Engineer: The target is PTS Man IIB from Lactobacillaceae: MIAALRVDERLIHGQISMSWSKALKLQGIVVANDKAASDNMQKMMLKMAAPSDIKTIISSVDNAIKLLNDERSHNMRLLVITTTVKDALTIADNVNEKPEQVNIGNAGKMDAKGDEVTLTKEVRLSPEEIEYLKKLVAEYPDTYFQGTPNMEKHMGKDLLKKLEK

The starting nanobody, numbered sequentially, is: QVQLAESGGGLVQAGGSLRLSCAASGRTDSIMLMGWFRQAPGKERDFVAGIDLRDGSTYYADSVKGRFTITRDNYKNTLYLQMDSLKPEDTAVYYCKGNLYLRATRRYLSVWGQGTLVTVSS

This is the structural model for those sequences.
Amino acid sequence: MIAALRVDERLIHGQISMSWSKALKLQGIVVANDKAASDNMQKMMLKMAAPSDIKTIISSVDNAIKLLNDERSHNMRLLVITTTVKDALTIADNVNEKPEQVNIGNAGKMDAKGDEVTLTKEVRLSPEEIEYLKKLVAEYPDTYFQGTPNMEKHMGKDLLKKLEK
Amino acid sequence: QVQLAESGGGLVQAGGSLRLSCAASGRTDSIMLMGWFRQAPGKERDFVAGIDLRDGSTYYADSVKGRFTITRDNYKNTLYLQMDSLKPEDTAVYYCKGNLYLRATRRYLSVWGQGTLVTVSS
């Protein structure tokens, strides 16, 4: 079962991954990222960074969907992490069992082209990613922005409403 | 049941070399991956180098590639990090980490050492 679908441009990092694993009582993490799945260096780094007592799988977006739709994943509490809202939406649209929650944690550092819009301290999105966010929030109205479990929580629908002219 | 102990840190001039050691004790046959991380003041703990103990493959962060070499002495259960051509930006606390799989309980565990300070002066 998908305890959370999270967007985090850093994927698995430091105390943030540990904090979420405890808060969500995770048994596993699925990194869904095509670039990481094909790069042995990035896979080793992500596996080495994984929290204790958590099974960690690094896969392409397509293979992550197959894993998540496999009956063997049904009884495991999983965190699914993507680097983009686009990939999160692709997963959300193609998994048989809906995520219990959708979280936007970190974004914007890798895509700094000057047209990004700041939504929270931790999240900047391009206009294209904002369009994917609108679709994700429409499907999951309780989508929330929160970097760590102890930080301030912002509802995606409220943030999108503030962007309207 | 696995303990890691780092040693070999210290003060060194830029351009110099140090060799860090990480002695593993306990159920060391359960270790799948070993590696080094470092943490500079005010920064997150960053990956430096790793070795997959199942096939011996080694991996390095771009910032250290060509200057640092990770090796293992299986007889002594000791991981080494040879650090050559040291720069002031290599100054950090260096941590050894082991990623374990316990077959009897099917648990994935990780263990950290206590850290060893490396200071590189200009």
């Amino acid at each position: 079962m998908i305890a959370a679908l999270r967007v985090d441009e850093r994927l698995i990092h430091g105390q943030i991954s540990m904090s979420w694993s405890k808060a969500l009582k995770l048994q596993g993490i699925v990194v869904a990222n095509d670039k990481a799945a094909s790069d042995n260096m990035q896979k080793m780094m992500l596996k080495m960074a994984a929290p204790s007592d958590i099974k960690t799988i690094i896969s392409s977006v397509d293979n992550a969907i197959k894993l998540l739709n496999d009956e063997r994943s049904h009884n495991m509490r999983l965190l699914v992490i993507t680097t983009t809202v686009k990939d999160a939406l692709t997963i959300a649209d193609n998994v048989n069992e809906k995520p219990e929650q959708v979280n936007i944690g970190n974004a914007g550092k890798m895509d700094a082209k000057g047209d990004e819009v700041t939504l929270t301290k931790e999240v900047r999105l391009s206009p294209e990613e904002i369009e994917y966010l609108k679709k994700l929030v429409a499907e999951y109205p309780d989508t929330y922005f929160q970097g760590t479990p102890n930080m301030e929580k912002h509802m995606g629908k409220d943030l999108l409403k503030k962007l309207e002219k | 049941q696995v303990q890691l102990a780092e040693s070999g840190g210290g003060l060194v001039q830029a351009g110099g070399s140090l060799r860090l050691s990480c002695a593993a004790s306990g159920r060391t046959d359960s270790i799948m991956l070993m590696g080094w991380f470092r943490q500079a003041p005010g920064k997150e703990r960053d990956f430096v180098a790793g070795i997959d103990l199942r096939d011996g493959s080694t991996y390095y962060a771009d910032s250290v590639k060509g200057r640092f070499t990770i090796t293992r002495d299986n007889y002594k259960n000791t991981l080494y990090l040879q650090m050559d051509s040291l720069k002031p930006e290599d100054t950090a606390v260096y941590y050894c980490k082991g990623n374990l799989y316990l077959r009897a309980t099917r648990r994935y565990l990780s263990v950290w050492g206590q850290g060893t300070l490396v200071t590189v002066s200009s």

Analyst: Every structure and outcome here is computed, not measured.

Engineer: How do the binder edits L33Y and A104E affect the thermodynamic favourability of binding?

Analyst: It is predicted to fall sharply. L33 in CDR1 rests against the target's helical M44 and M48, while A104 in CDR3 makes no lasting contact. The variant has no reliable pose, so the cause is unclear, and the starting design remains the incumbent.

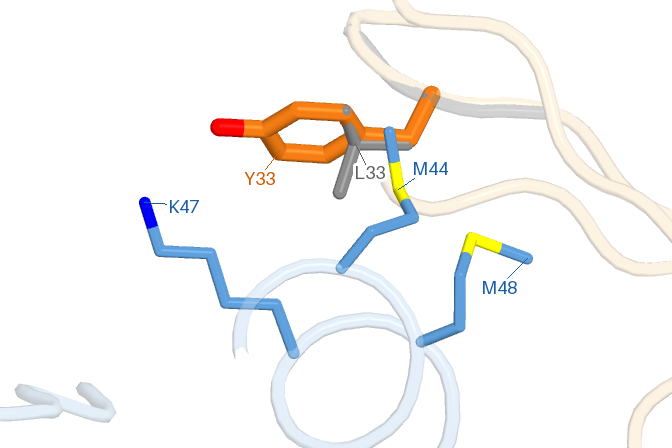
L33Y is overlaid on the earlier pose, with the old side chain gray, the new orange, and target M44, K47 and M48 blue. Only one of the repeated predictions is pictured each time, with dashes for its possible hydrogen bonds; the text goes by what most predictions agree on, which may be fewer bonds.

Engineer: Does L33Y with Y108E reduce affinity?

Analyst: No, it raises predicted affinity, and both edits carry forward. Y33 still covers the two methionines. In CDR3, E108 keeps the tyrosine's backbone hydrogen bond with target D53 and its contact with K55, adding a salt bridge to K47 and a hydrogen bond to T56's backbone. Binder E44 also gains contact with target Q15. An acid plausibly suits these nearby lysines, though neither edit is isolated. Since Y33 is tolerated here, A104E may explain the previous loss.

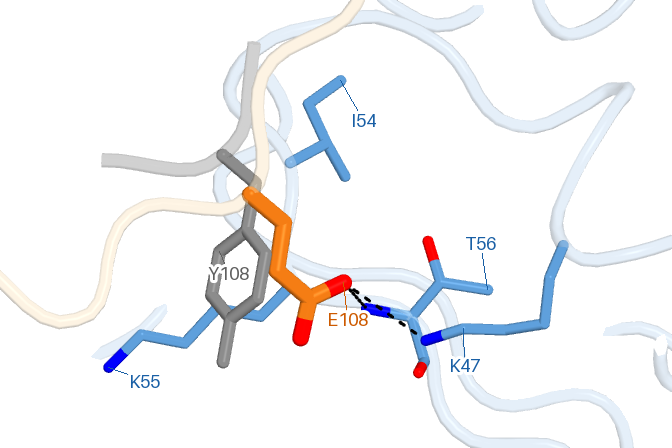
Y108E is shown with target K47, I54, K55 and T56.

Engineer: Do R107Y and L109F disrupt association?

Analyst: Yes, severely in the model, so the incumbent stays. Both CDR3 residues meet the target's loop residue D53, R107 through a salt bridge and L109 through packing. The variant cannot be placed confidently; lost charge or added bulk could be responsible.

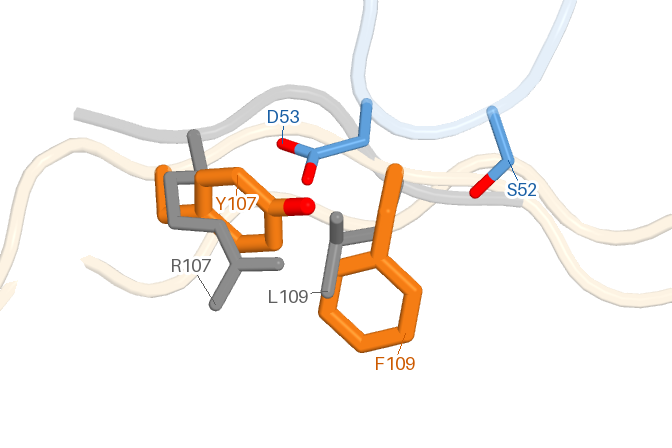
R107Y and L109F are overlaid on the earlier pose beside target S52 and D53.

Engineer: Would a variant with N99R and S110R bind less well than the incumbent?

Analyst: Yes, far less well by prediction. In CDR3, N99 hydrogen-bonds to target K47's backbone and touches M48, while S110 lies against target S52 and bonds to it through its own backbone. No dependable pose emerges, perhaps because long arginines crowd these close contacts.

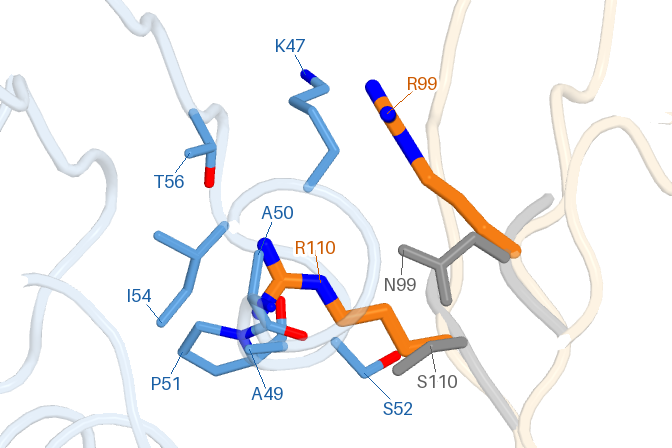
N99R and S110R are overlaid on the earlier pose near target K47, A50 and S52.

Engineer: Is binding worse or better with Y59F and K97R?

Analyst: Predicted binding is much worse. Y59 in CDR2 lies against target N40, M41 and M44. K97 in CDR3 touches target M48 and hydrogen-bonds to the backbones of M48 and A50. Both edits look conservative, yet the pose becomes uncertain. Arginine's broader tip may fit poorly, or the tyrosine hydroxyl may matter.

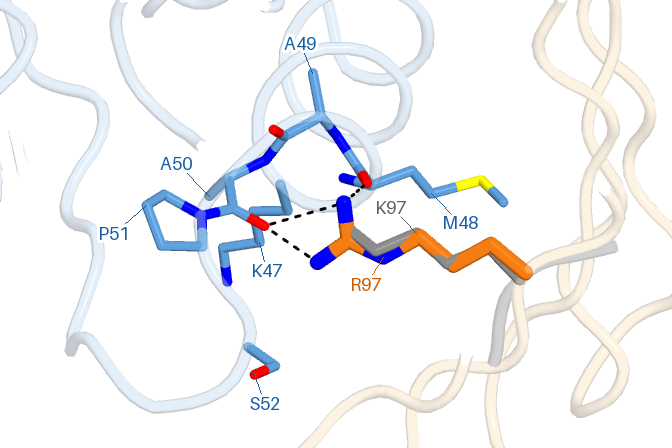
K97R is shown with target residues K47 through S52.

Engineer: Would you keep or drop G50M with L109I?

Analyst: Drop it; predicted binding suffers greatly. G50 in CDR2 only grazes target M44, and L109 leans on target D53. Methionine may lack room, or isoleucine's branching may disturb CDR3, but there is no trustworthy pose to tell.

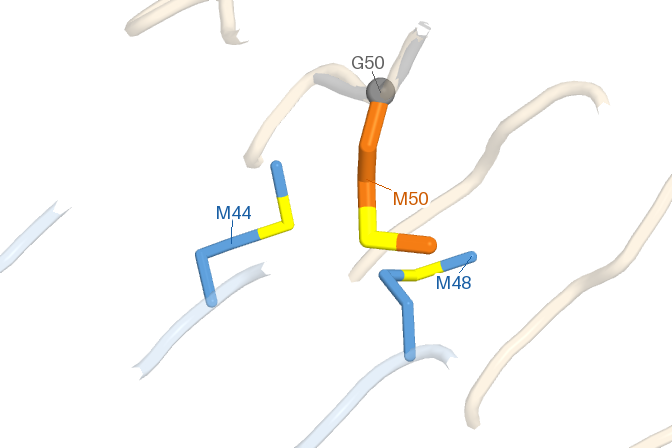
G50M is overlaid on the earlier pose beside target M44 and M48.

Engineer: How do Y59R and S110Y affect the favourability of binding?

Analyst: It drops steeply in the prediction, with no settled pose. Y59R puts a charge where a ring meets target M41 and M44, and S110Y adds bulk beside target S52. Either could spoil the fit.

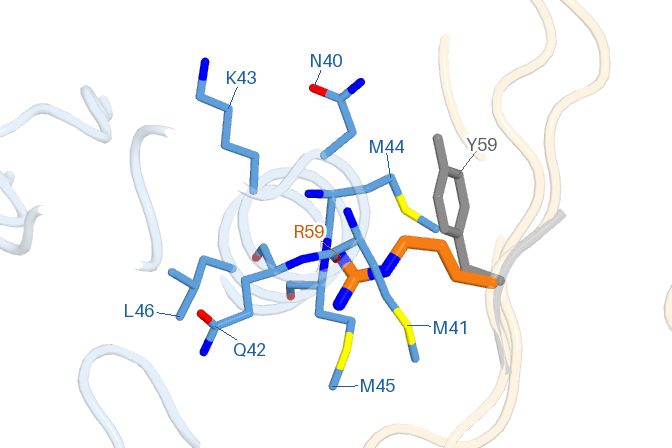
Y59R is overlaid on the earlier pose along target residues N40 through L46.

Engineer: Do K97L and S110N reduce affinity?

Analyst: Yes, predicted affinity falls greatly, and placement becomes unreliable. Leucine cannot reproduce K97's side-chain hydrogen bonds to the target backbone at M48 and A50. That is a plausible cause, although asparagine beside target S52 may contribute.

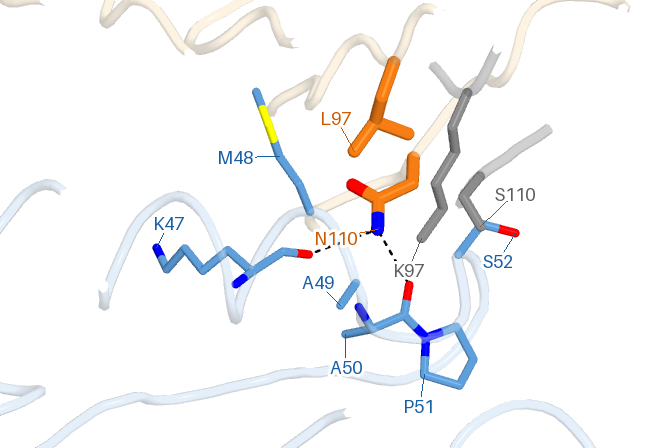
K97L and S110N are shown with target residues K47 through S52.

Engineer: Do N99L and L109S disrupt association?

Analyst: Yes, modelled association is badly disrupted, leaving no clear pose. N99L removes an amide suited to bonding with target K47's backbone, and L109S shrinks the side chain resting on target D53. Either loss could matter.

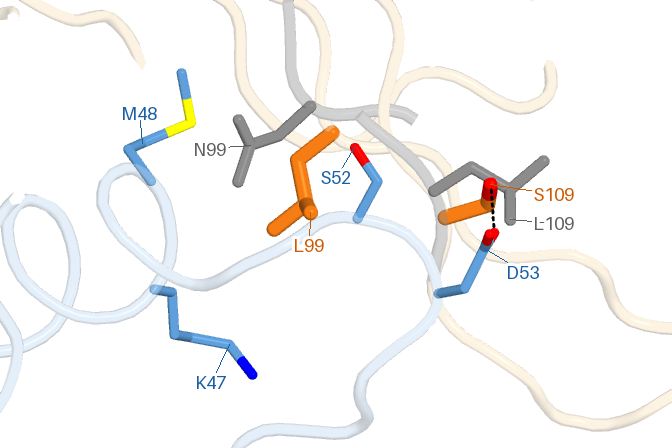
N99L and L109S are shown with target K47, M48, S52 and D53.

Engineer: Would G50H with S110L bind less well than the incumbent?

Analyst: Yes, it is expected to bind far less well. Both edits enlarge small residues, one near target M44 and one against target S52. Crowding would fit the earlier rounds at these positions, but without a credible pose it remains an inference.

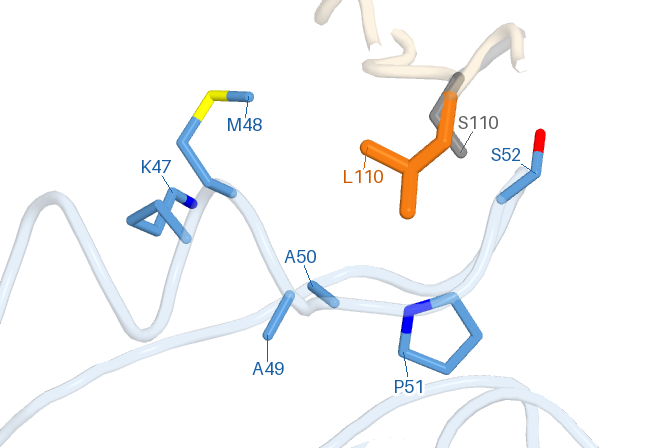
S110L is overlaid on the earlier pose beside target residues K47 through S52.

Engineer: Is binding worse or better with G35N and Y59D?

Analyst: Much worse, as computed, and the pose is unresolved. G35 in CDR1 just brushes target M48 and may have no room for a side chain. Aspartate also seems a poor substitute for Y59's ring against the greasy target M41 and M44.

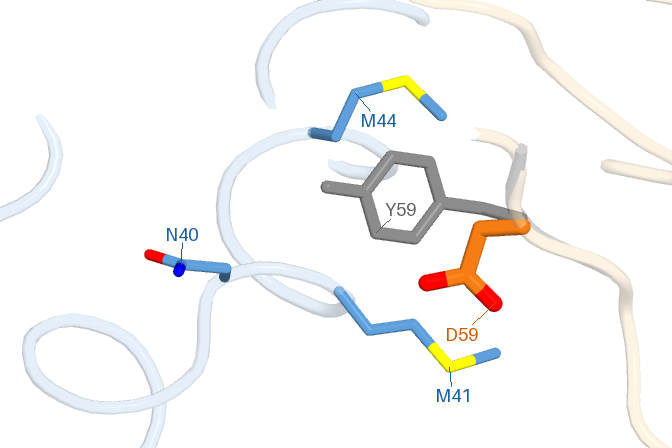
Y59D is overlaid on the earlier pose beside target N40, M41 and M44.

Engineer: Would you keep or drop M34L?

Analyst: Keep it; predicted binding improves, making this the incumbent. Both methionine and leucine at this CDR1 position only skim target M48. Binder Y33 gains contact with target K47, while binder F37, E44 and D46 lose contacts with target A49, Q15 and R10 respectively, the last a salt bridge. Leucine may adjust the nanobody's internal packing, but these contacts don't clearly explain the gain.

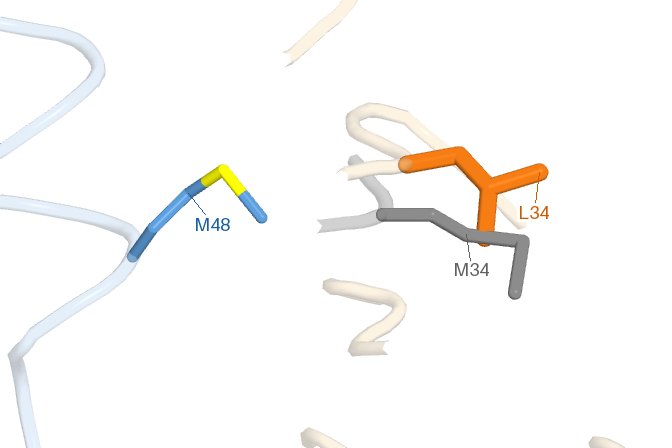
M34L is shown with target M48.

Engineer: How do E108R and S110H affect the favourability of binding?

Analyst: It is predicted to go far down, so neither stays. R108 keeps the backbone bond with target D53 but loses K55 and T56, perhaps because its charge suits the nearby lysines poorly. H110 adds hydrogen bonds with target A50 and S52 and touches P51. Elsewhere, the framework gains contacts with target R10 and H13, while binder Y33, F47 and L109 lose target K47, M44 and D53 respectively. New contacts evidently need not repay lost ones.

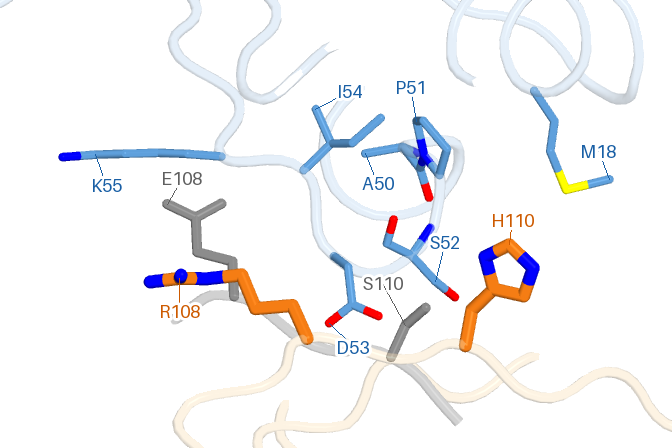
E108R and S110H are shown with target M18 and residues A50 through K55.

Engineer: Do R107I and L109A reduce affinity?

Analyst: Yes, predicted affinity drops a long way. The salt bridge and packing with target D53 disappear, neither new residue holds a steady contact, and the binder sits differently. This suggests the original pair helps position it.

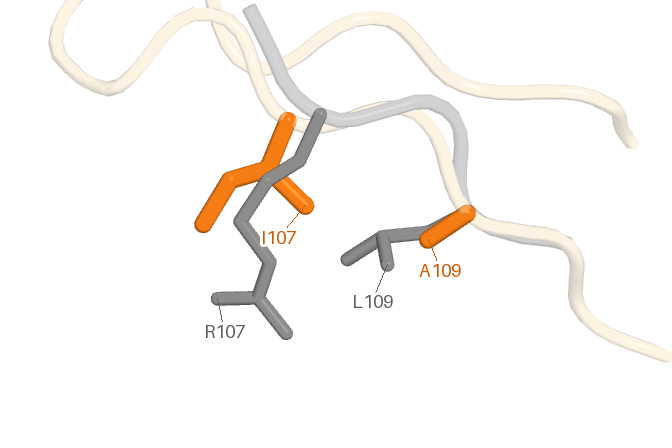
R107I and L109A are shown with the old binder overlaid on the new pose.

Engineer: Do S30D and R103P disrupt association?

Analyst: No, predicted association is promoted, and both join the incumbent. Neither position 30 in CDR1 nor 103 in CDR3 steadily touches the target before or after, though binder D46 regains its salt bridge with target R10. Proline might stiffen CDR3, but the two edits' effects cannot be separated.

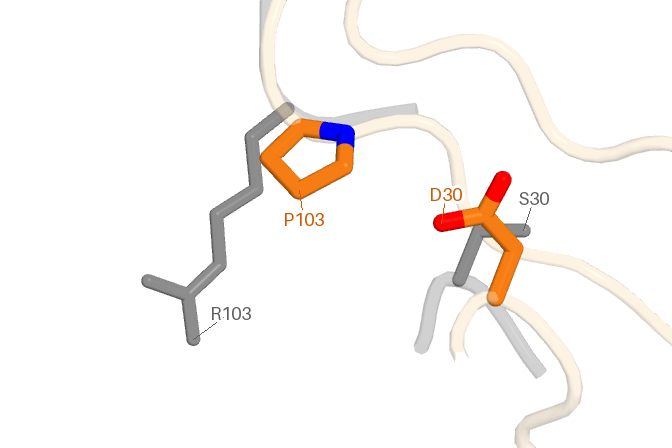
S30D and R103P are shown with no target residue close enough to draw.

Engineer: Would M32I with T58A bind less well than the incumbent?

Analyst: No, it is predicted to bind better, and both carry forward. These CDR1 and CDR2 positions make no stable target contact in either version, so the contacts leave the gain unexplained.

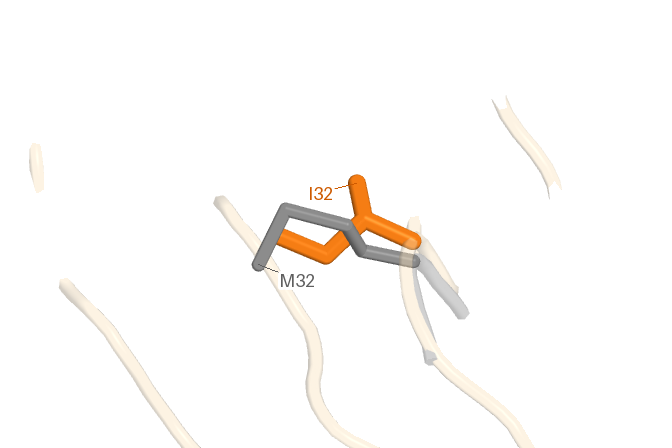
M32I is shown with no target residue close enough to draw.

Engineer: Is binding worse or better with D52Q and R107Y?

Analyst: Far worse by prediction, with no convincing pose, so the incumbent stands. Binder D52 in CDR2 scarcely reaches target M44, whereas R107Y removes the charge paired with target D53. Every variant replacing R107 fares badly, which points to that salt bridge, though each carries another edit.

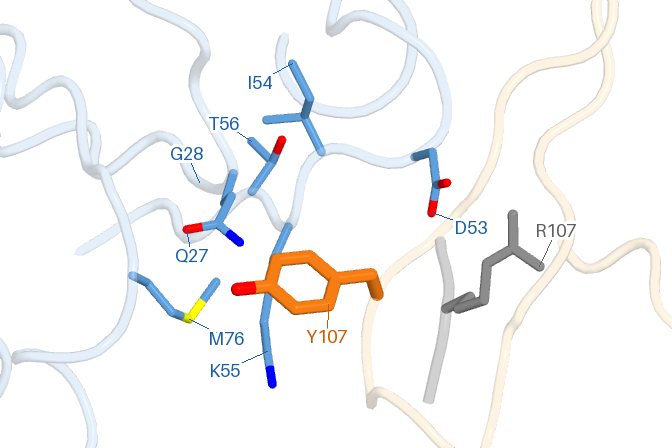
R107Y is overlaid on the earlier pose near target D53, I54 and K55.

Engineer: Which design is best overall?

Analyst: The one carrying S30D, M32I, L33Y, M34L, T58A, R103P and Y108E. It has a confidently modelled interface and is predicted to bind far better than the start: QVQLAESGGGLVQAGGSLRLSCAASGRTDDIIYLGWFRQAPGKERDFVAGIDLRDGSAYYADSVKGRFTITRDNYKNTLYLQMDSLKPEDTAVYYCKGNLYLPATRRELSVWGQGTLVTVSS

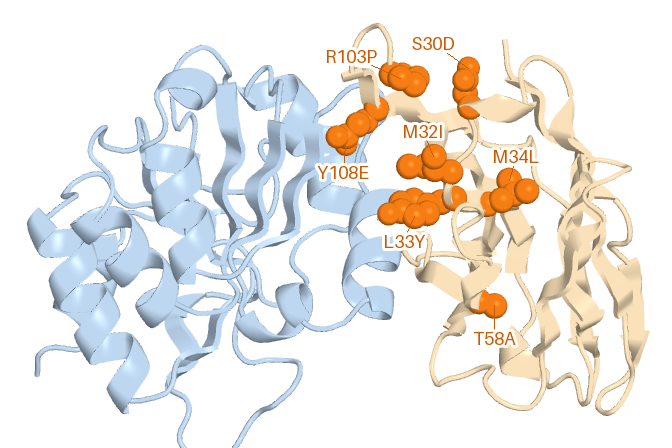
The final complex shows the target pale blue, the binder pale orange and the changed side chains as orange spheres.

Engineer: What does this target want from a binder?

Analyst: The predictions favour aromatic side chains, binder Y33, F37, F47 and Y59, over the target's helical M41, M44, M45 and M48. Alongside them, binder K97 and N99 supply hydrogen bonds to the target backbone at K47, M48 and A50. Framework E44 pairs with target R10 and hydrogen-bonds around H13 to Q15.

At the target's S52 to T56 stretch, the favoured CDR3 has a positive R107 and an aliphatic L109 against D53, a small S110, and an acidic E108. That glutamate keeps its hydrogen bonds, although its salt bridge to target K47 does not persist. Leucine is preferred at binder position 34, and changes outside the contact surface can help too.

The predictions argue against enlarging binder G35, G50 or S110, reversing the charge at 108, or replacing Y59, K97, N99, R107 or L109. Those warnings all come from paired edits, so the blame on any single position is an inference.